Antibody mutations at the surface of a DUF4404 family protein

An aspartate sits in a loop of the target, a DUF4404 family protein, amid a run of arginines. The starting antibody Fv covers this loop and nearby helices. All structures and changes in binding here come from computation, and none has been measured.

Target sequence: MALENLQDASETLEQAAADAEDDEIRERITTQAEQLGKLAERERGPDHGRLARHMHALQDLVDDTDGDLAAQIDDALASVRAYRETVSGV

Starting antibody: VH: QVQLQQSGPRLVRPSQTLSLTCAISGDSIEESFEWWSWIRQSPSRGLEWLGRTFYYEGQYNYYAVSVKSRITVNPDTSRNQFTLQLNSVTPEDTALYYCARTEDDDDGSYYFAYWGQGTLVTVSS VL: QSALTQPASVSGSPGQSITISCTGTSSDIGADNFVSWYQQHPDKAPKVLLYDVSKRPSGVSSRFSGSKSGNTASLTISGLQAEDQADYHCSSQAGDGTYVFGGGTKLTVL

In silico complex, binder last:
Amino acid sequence: MALENLQDASETLEQAAADAEDDEIRERITTQAEQLGKLAERERGPDHGRLARHMHALQDLVDDTDGDLAAQIDDALASVRAYRETVSGV
Amino acid sequence: QVQLQQSGPRLVRPSQTLSLTCAISGDSIEESFEWWSWIRQSPSRGLEWLGRTFYYEGQYNYYAVSVKSRITVNPDTSRNQFTLQLNSVTPEDTALYYCARTEDDDDGSYYFAYWGQGTLVTVSS
Amino acid sequence: QSALTQPASVSGSPGQSITISCTGTSSDIGADNFVSWYQQHPDKAPKVLLYDVSKRPSGVSSRFSGSKSGNTASLTISGLQAEDQADYHCSSQAGDGTYVFGGGTKLTVL
């Protein structure tokens, strides 16, 4: 259930990567999609530190893009943020 | 070239608070997205991880069960350092204390890549 | 009361291979747990040898290898050398986000 948000983010980013025209941007998106997809398949989800790294990278991608591509990446970021709200550890 | 430099008193009386500081150079506690840990070592217990802190849109901590009720680890982003406070110490807390930074890999594992020089703390009257 | 069990000592002769075991519960060393190994010479801080069971950081000799089977991780040192004489510690990231260490193994090279 909660890991579904990470899988959703990964799938959204795969679509965004397919739509990216800039090679550097596409590689950055692909890296995040692959890493989030792997984390979504684990028995235990990632901790706050791992999630913060991904959220920061996705925010940088949103800032470095525009239009529909930036909106797709922002949707993935929202899914990661939603997952992070379910994670314990204080 | 991350470097961790420890400071703090080497003698603490029983029932007092042990306080240590780890200053960071070559990296930024606010921007590294890494965990900052305290680990101690004694002949009787070997290496013992005590706790770790992370700062990003808030502070997040994990502590070892054995010390959870007595420990606080705090980042100080303005001074680029982090601290250990261990309350109500006894002679059993006598140990060589290290600070450490993790390195993570793409798969979510963390390992302790950088270590401070160590501070031997004696708890005795 | 170490969470991970290691032999207290092992020994070997130069050129031999030795293996150090590290055993925990399924929550300490299971399918999703990450195991690391550290070498510590006298009066020095530990230095990472392996992470994620078998991965080597840059600069670590390929003589050091790792594996995991069931709830036991193993460090193997092949082609044993005098400078390998040190303490060896395993650790794992436990299921609750904490870390645990083994009790340590003293390797003597004879």

Numbering is sequential along each chain. Residues without a heavy-chain or light-chain label belong to the target.

1. Q: Heavy-chain Y110 hydrogen-bonds to target D47 and the R50 backbone, while light-chain G95 grazes R44. What does heavy-chain Y110S + light-chain G95D do? A: Predicted binding is about unchanged. The serine loses contact and the aspartate forms a salt bridge with R44, perhaps an even trade.

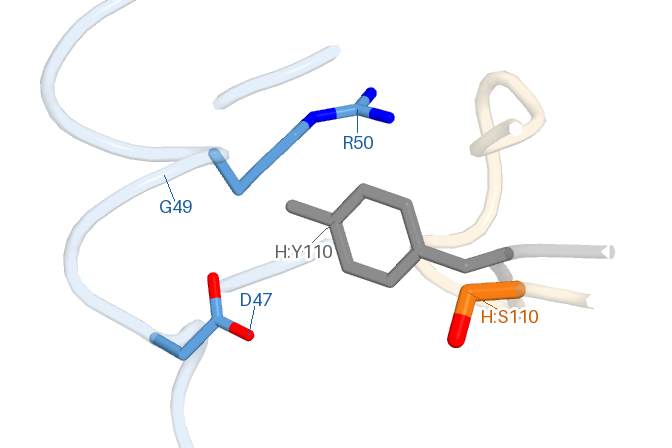
Heavy-chain Y110S near D47, G49 and R50, with the old side chain gray, the new one orange and target residues blue. Here and below, any dashes link polar atoms that lie close in one sampled model; the description keeps to bonds found in a majority of the models.

2. Q: Heavy-chain D107 pairs with K38 and has a backbone hydrogen bond to R42. How does heavy-chain D107S + light-chain G95D compare? A: It ties with the start in silico. The serine only brushes R42, and the new R44 salt bridge may offset that loss.

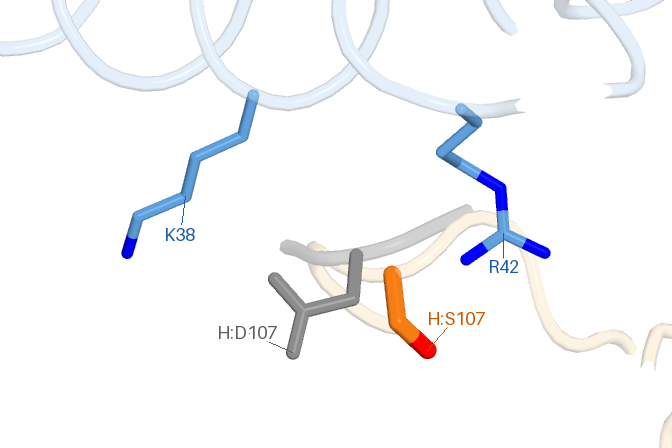
Heavy-chain D107S beside target K38 and R42.

3. Q: Heavy-chain W35 lies against D47 and G49, heavy-chain Y60 against H48, heavy-chain D106 against Q35, and light-chain D32 against E43. What follows from heavy-chain W35L + Y60W + D106L + light-chain D32R? A: The set is predicted to diminish binding greatly. No reliable complex emerges, so contacts cannot explain why.

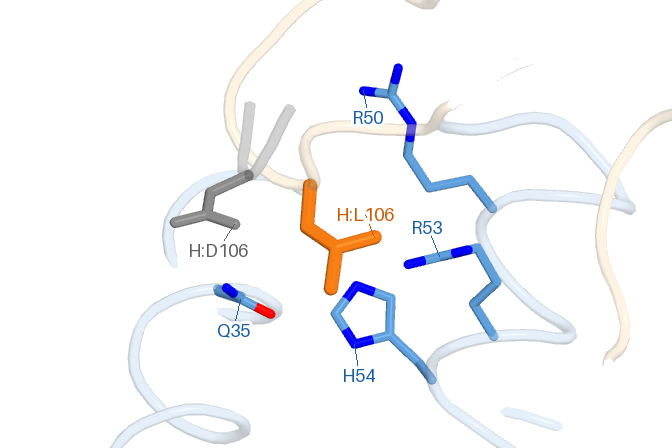
Heavy-chain D106L with target Q35, R50 and R53.

4. Q: In CDR-H1, heavy-chain F33 covers A52, R53 and H56, and heavy-chain E34 pairs with R53. What about heavy-chain F33Y + E34R + Y110F + light-chain G95P? A: Computed binding holds level. The tyrosine hydrogen-bonds to H56 and the proline meets R44, possibly balancing like charges at R53 and the hydrogen bonds lost at heavy-chain position 110.

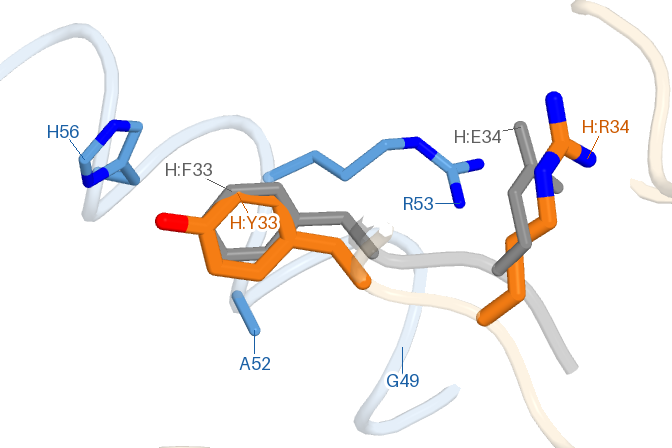
Heavy-chain F33Y + E34R near target A52, R53 and H56.

5. Q: Heavy-chain F54 rests on G49 and A52. How does heavy-chain F54I + Y110H fare? A: No clear change is predicted. Isoleucine still reaches G49 and histidine skims D47, suggesting that neither original side chain is essential.

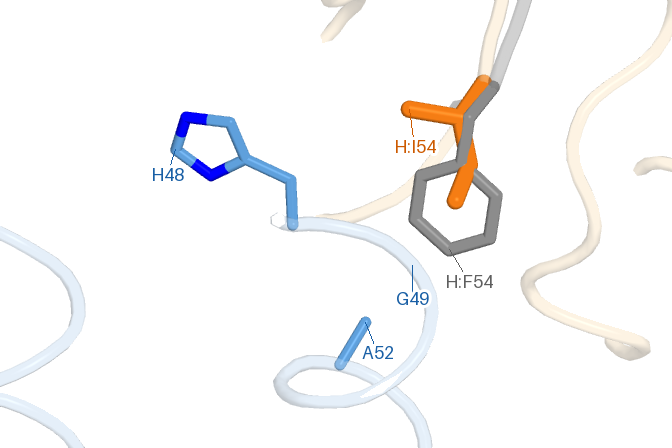
Heavy-chain F54I beside target H48, G49 and A52.

6. Q: In CDR-H3, heavy-chain D104 forms salt bridges with R50 and R53. What does heavy-chain D104Y + D107F do? A: It matches the start in silico. Tyrosine lies along both arginines and phenylalanine along K38, so packing may substitute for charge pairing.

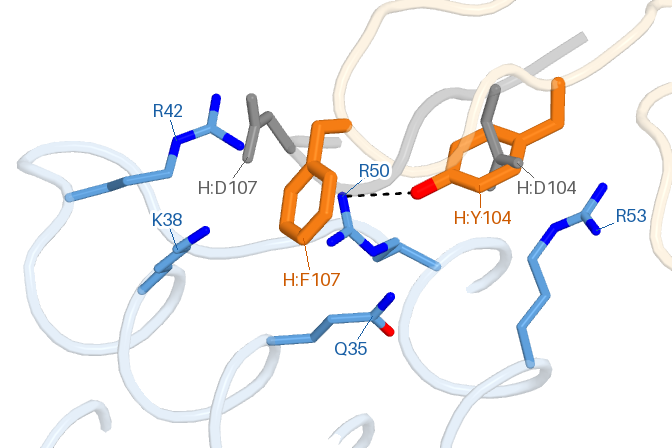
Heavy-chain D104Y + D107F with target K38, R50 and R53.

7. Q: Heavy-chain F54 covers G49 and A52, whereas light-chain D96 has no lasting contact. What comes of heavy-chain F54S + light-chain D96Q? A: The variant underperforms in silico. Its placement is uncertain, though serine is plausibly too small and polar to cover G49.

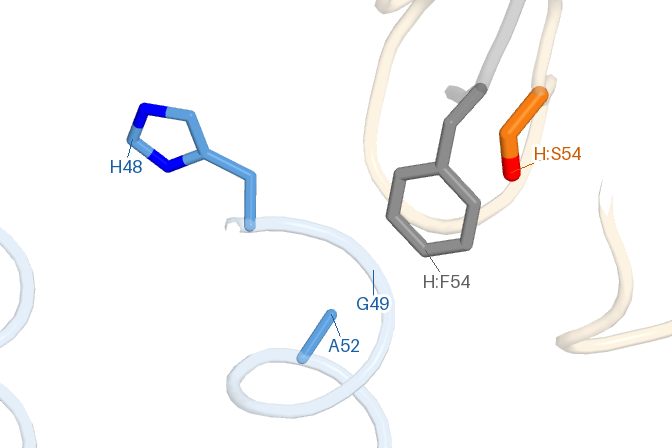
Heavy-chain F54S near target H48, G49 and A52.

8. Q: Heavy-chain D107 engages K38 and R42, and light-chain D96, in CDR-L3, lacks a partner. How does heavy-chain D107G + light-chain D96V compare? A: It is predicted to boost binding greatly and becomes the running best. Valine packs against R44 and D47, glycine keeps the backbone bond to R42, and heavy-chain D106 takes over K38. Replacing an acid near D47 with a nonpolar group probably helps, but neither mutation is tested alone.

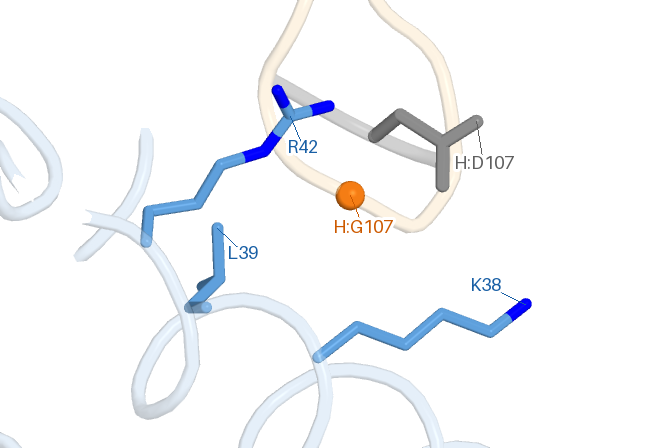
Heavy-chain D107G beside target K38, L39 and R42.

9. Q: Heavy-chain R52 makes a salt bridge with D47, and heavy-chain F54 covers G49 and A52. What about heavy-chain R52Y + F54T? A: In silico, it underperforms the running best by a wide margin. Tyrosine offers D47 only a hydrogen bond, and threonine hardly reaches G49. Both losses may contribute.

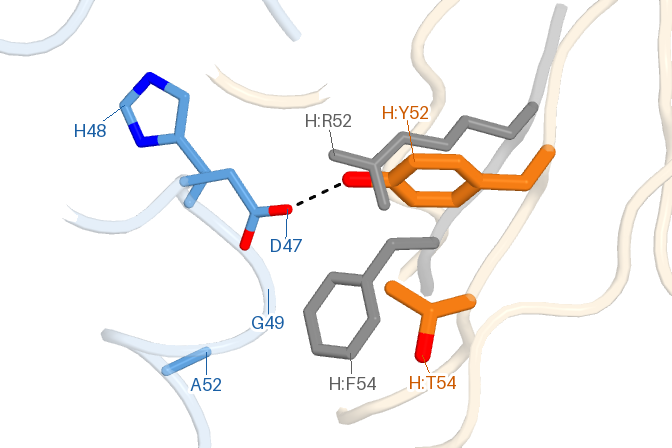
Heavy-chain R52Y + F54T with target D47, G49 and A52.

10. Q: Heavy-chain N61 grazes G89, and heavy-chain D104 pairs with R50 and R53. What follows from heavy-chain N61D + D104E? A: Predicted binding stays about the same. The aspartate meets V90 without evident benefit, and glutamate preserves both salt bridges, so the extra length seems tolerated.

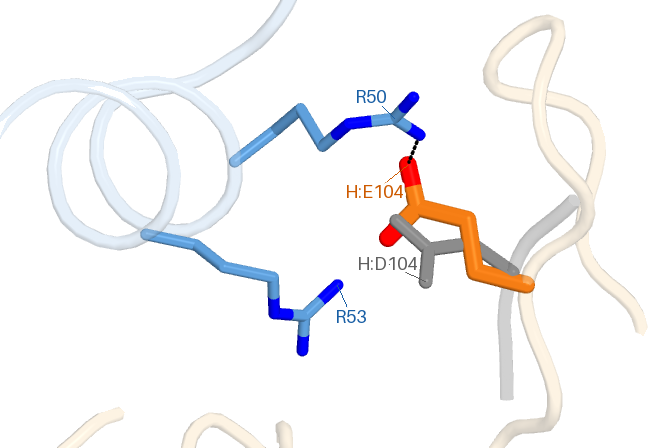
Heavy-chain D104E near target R50 and R53.

11. Q: Light-chain D32 pairs with R42 and bonds to the E43 backbone, light-chain A31 and G95 skim the same loop, and heavy-chain Y110 bonds to D47. What does heavy-chain Y110L + light-chain A31V + D32L + G95D do? A: It is predicted to diminish binding sharply. With no dependable structure, blaming lost polar contacts remains a guess.

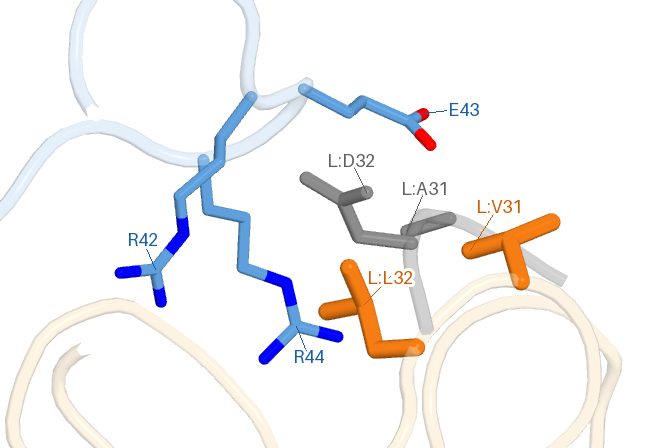
Light-chain A31V + D32L beside target R42, E43 and R44.

12. Q: Heavy-chain Y56 touches A52 and H56, heavy-chain T102 has no stable contact, and light-chain V96 sits against R44 and D47. How does heavy-chain F54L + Y56R + T102D + light-chain V96E fare? A: It underperforms in silico. Leucine retains G49 and arginine retains A52, but glutamate gives up the valine's packing, perhaps repelled by D47.

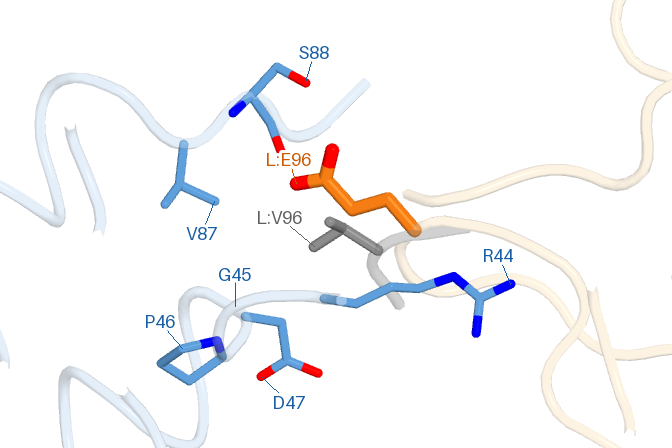
Light-chain V96E with target R44, D47 and S88.

13. Q: Light-chain Q93 leans on R44, and light-chain A31 brushes E43 and R44. What comes of light-chain A31V + Q93R? A: The pair is predicted to diminish binding greatly, despite new hydrogen bonds with R44 and G45. Positive charge beside the target's arginines may be costly, although the valine could also be responsible.

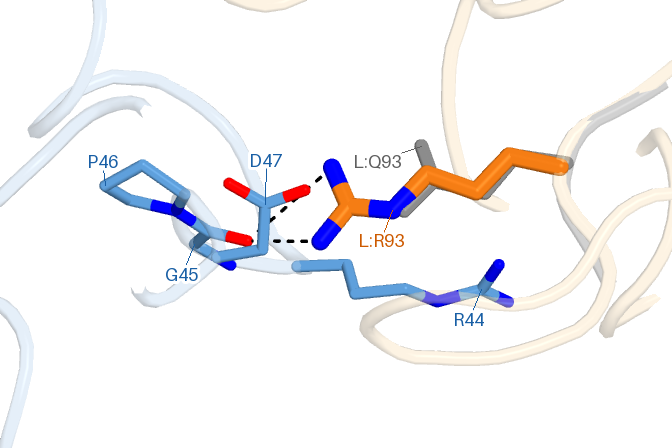
Light-chain Q93R near target R44, G45 and D47.

14. Q: Heavy-chain Y56 contacts A52 and hydrogen-bonds to H56, while heavy-chain Y111 has no regular partner. What about heavy-chain Y56R + Y111W? A: This variant outperforms in silico and is carried forward. Arginine only grazes H56, and tryptophan gains no contact. The benefit may be indirect, since heavy-chain E57 now meets A52 and pairs with R84.

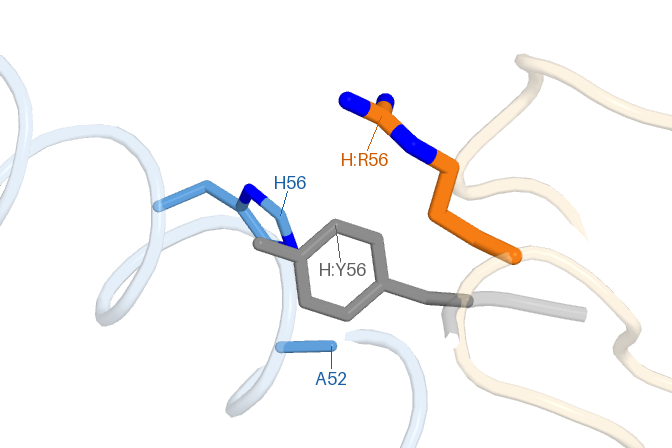
Heavy-chain Y56R beside target A52 and H56.

15. Q: Light-chain D32 pairs with R42 and bonds to the E43 and R44 backbone, while heavy-chain N61 skims V90. How does heavy-chain N61L + light-chain D32Q compare? A: It is predicted to diminish binding. Leucine loses touch and glutamine merely rests on R44, so the missing polar grip is the likelier cause.

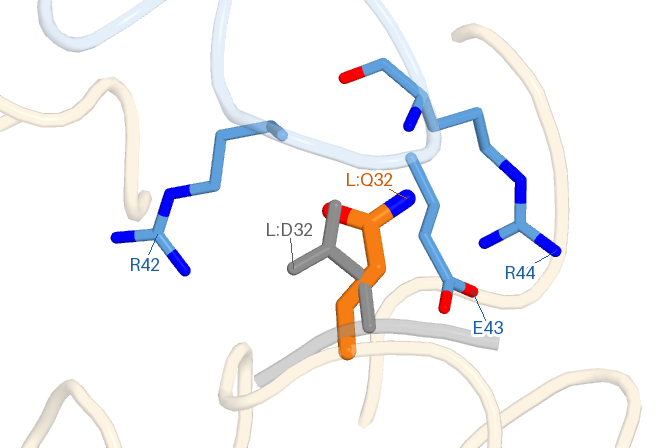
Light-chain D32Q with target R42, E43 and R44.

16. Q: Heavy-chain F54 covers G49 and A52, heavy-chain D104 holds R50 and R53, heavy-chain G107 bonds to R42, and light-chain V96 meets R44 and D47. What does heavy-chain F54L + D104E + G107D + light-chain V96E do? A: It underperforms heavily in silico. The light-chain glutamate loses contact, and the restored aspartate only brushes the target. Undoing variant 8's gains is a plausible explanation.

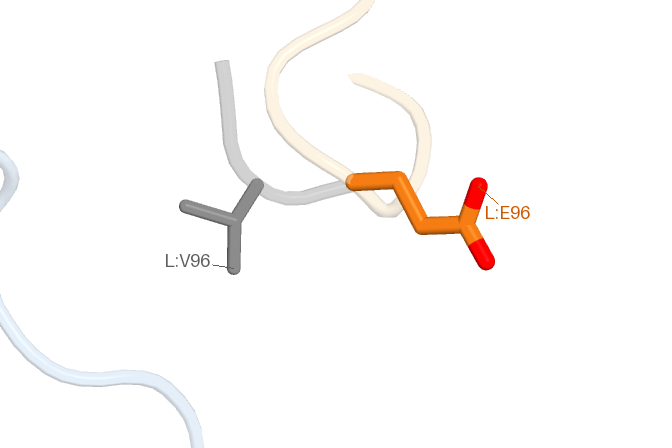
Light-chain V96E, with the old binder laid onto the new pose.

17. Q: Heavy-chain F54 rests on G49 and A52, heavy-chain G58 and E103 lack stable contacts, and light-chain Q93 grazes R44. What follows from heavy-chain F54L + G58E + E103D + light-chain Q93E? A: The set is predicted to boost binding and becomes the running best. Leucine keeps G49, and the light-chain glutamate forms salt bridges with R42 and R44. These may outweigh bridges lost at R53 and R84, though no mutation is isolated.

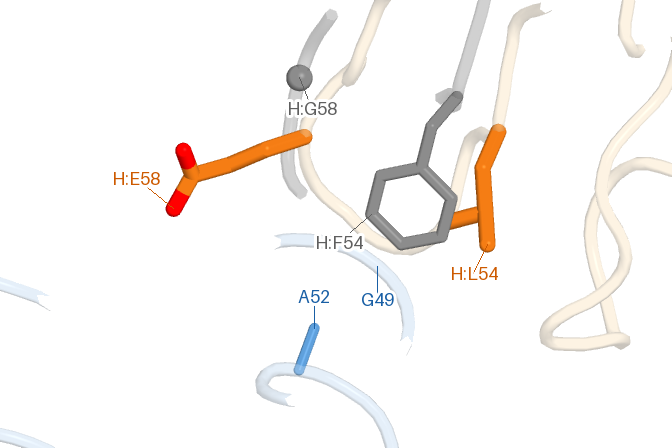
Heavy-chain F54L + G58E near target G49 and A52.

The overall best is variant 17, which far outperforms the start in silico. It carries heavy-chain F54L + Y56R + G58E + E103D + D107G + Y111W and light-chain Q93E + D96V.

Final antibody: VH: QVQLQQSGPRLVRPSQTLSLTCAISGDSIEESFEWWSWIRQSPSRGLEWLGRTLYREEQYNYYAVSVKSRITVNPDTSRNQFTLQLNSVTPEDTALYYCARTDDDDGGSYWFAYWGQGTLVTVSS VL: QSALTQPASVSGSPGQSITISCTGTSSDIGADNFVSWYQQHPDKAPKVLLYDVSKRPSGVSSRFSGSKSGNTASLTISGLQAEDQADYHCSSEAGVGTYVFGGGTKLTVL

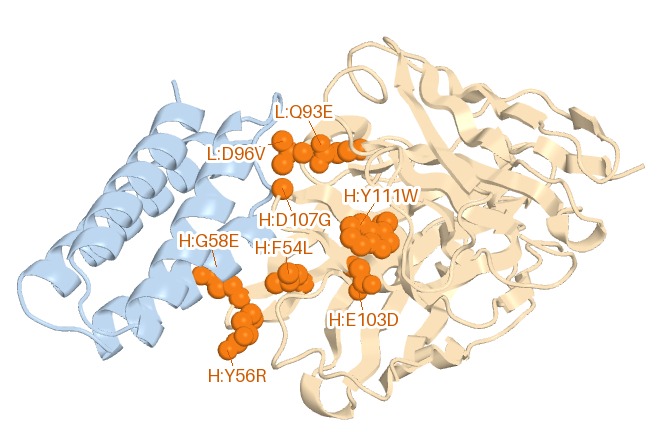
The final complex, with the target pale blue, the binder pale orange and side chains that differ from the start as orange spheres.

Because the mutations come in groups, preferences at single positions are inferences. The predictions favor acids at light-chain 32 and 93, facing R42 and R44, and a nonpolar valine at light-chain 96, against R44 and D47. Around D47 and G49, they favor keeping heavy-chain W35 and R52, with a sizeable hydrophobic side chain at heavy-chain 54. Heavy-chain F33 and Y60 cover the adjoining helix, while the acidic stretch at heavy-chain 104 to 106 meets K38, R50 and R53. Heavy-chain 104, 107 and 110 tolerate several replacements.

The predictions disfavor small polar residues at heavy-chain 54, an acid at light-chain 96, loss of the light-chain D32 carboxylate, and possibly arginine at light-chain 93 or valine at light-chain 31.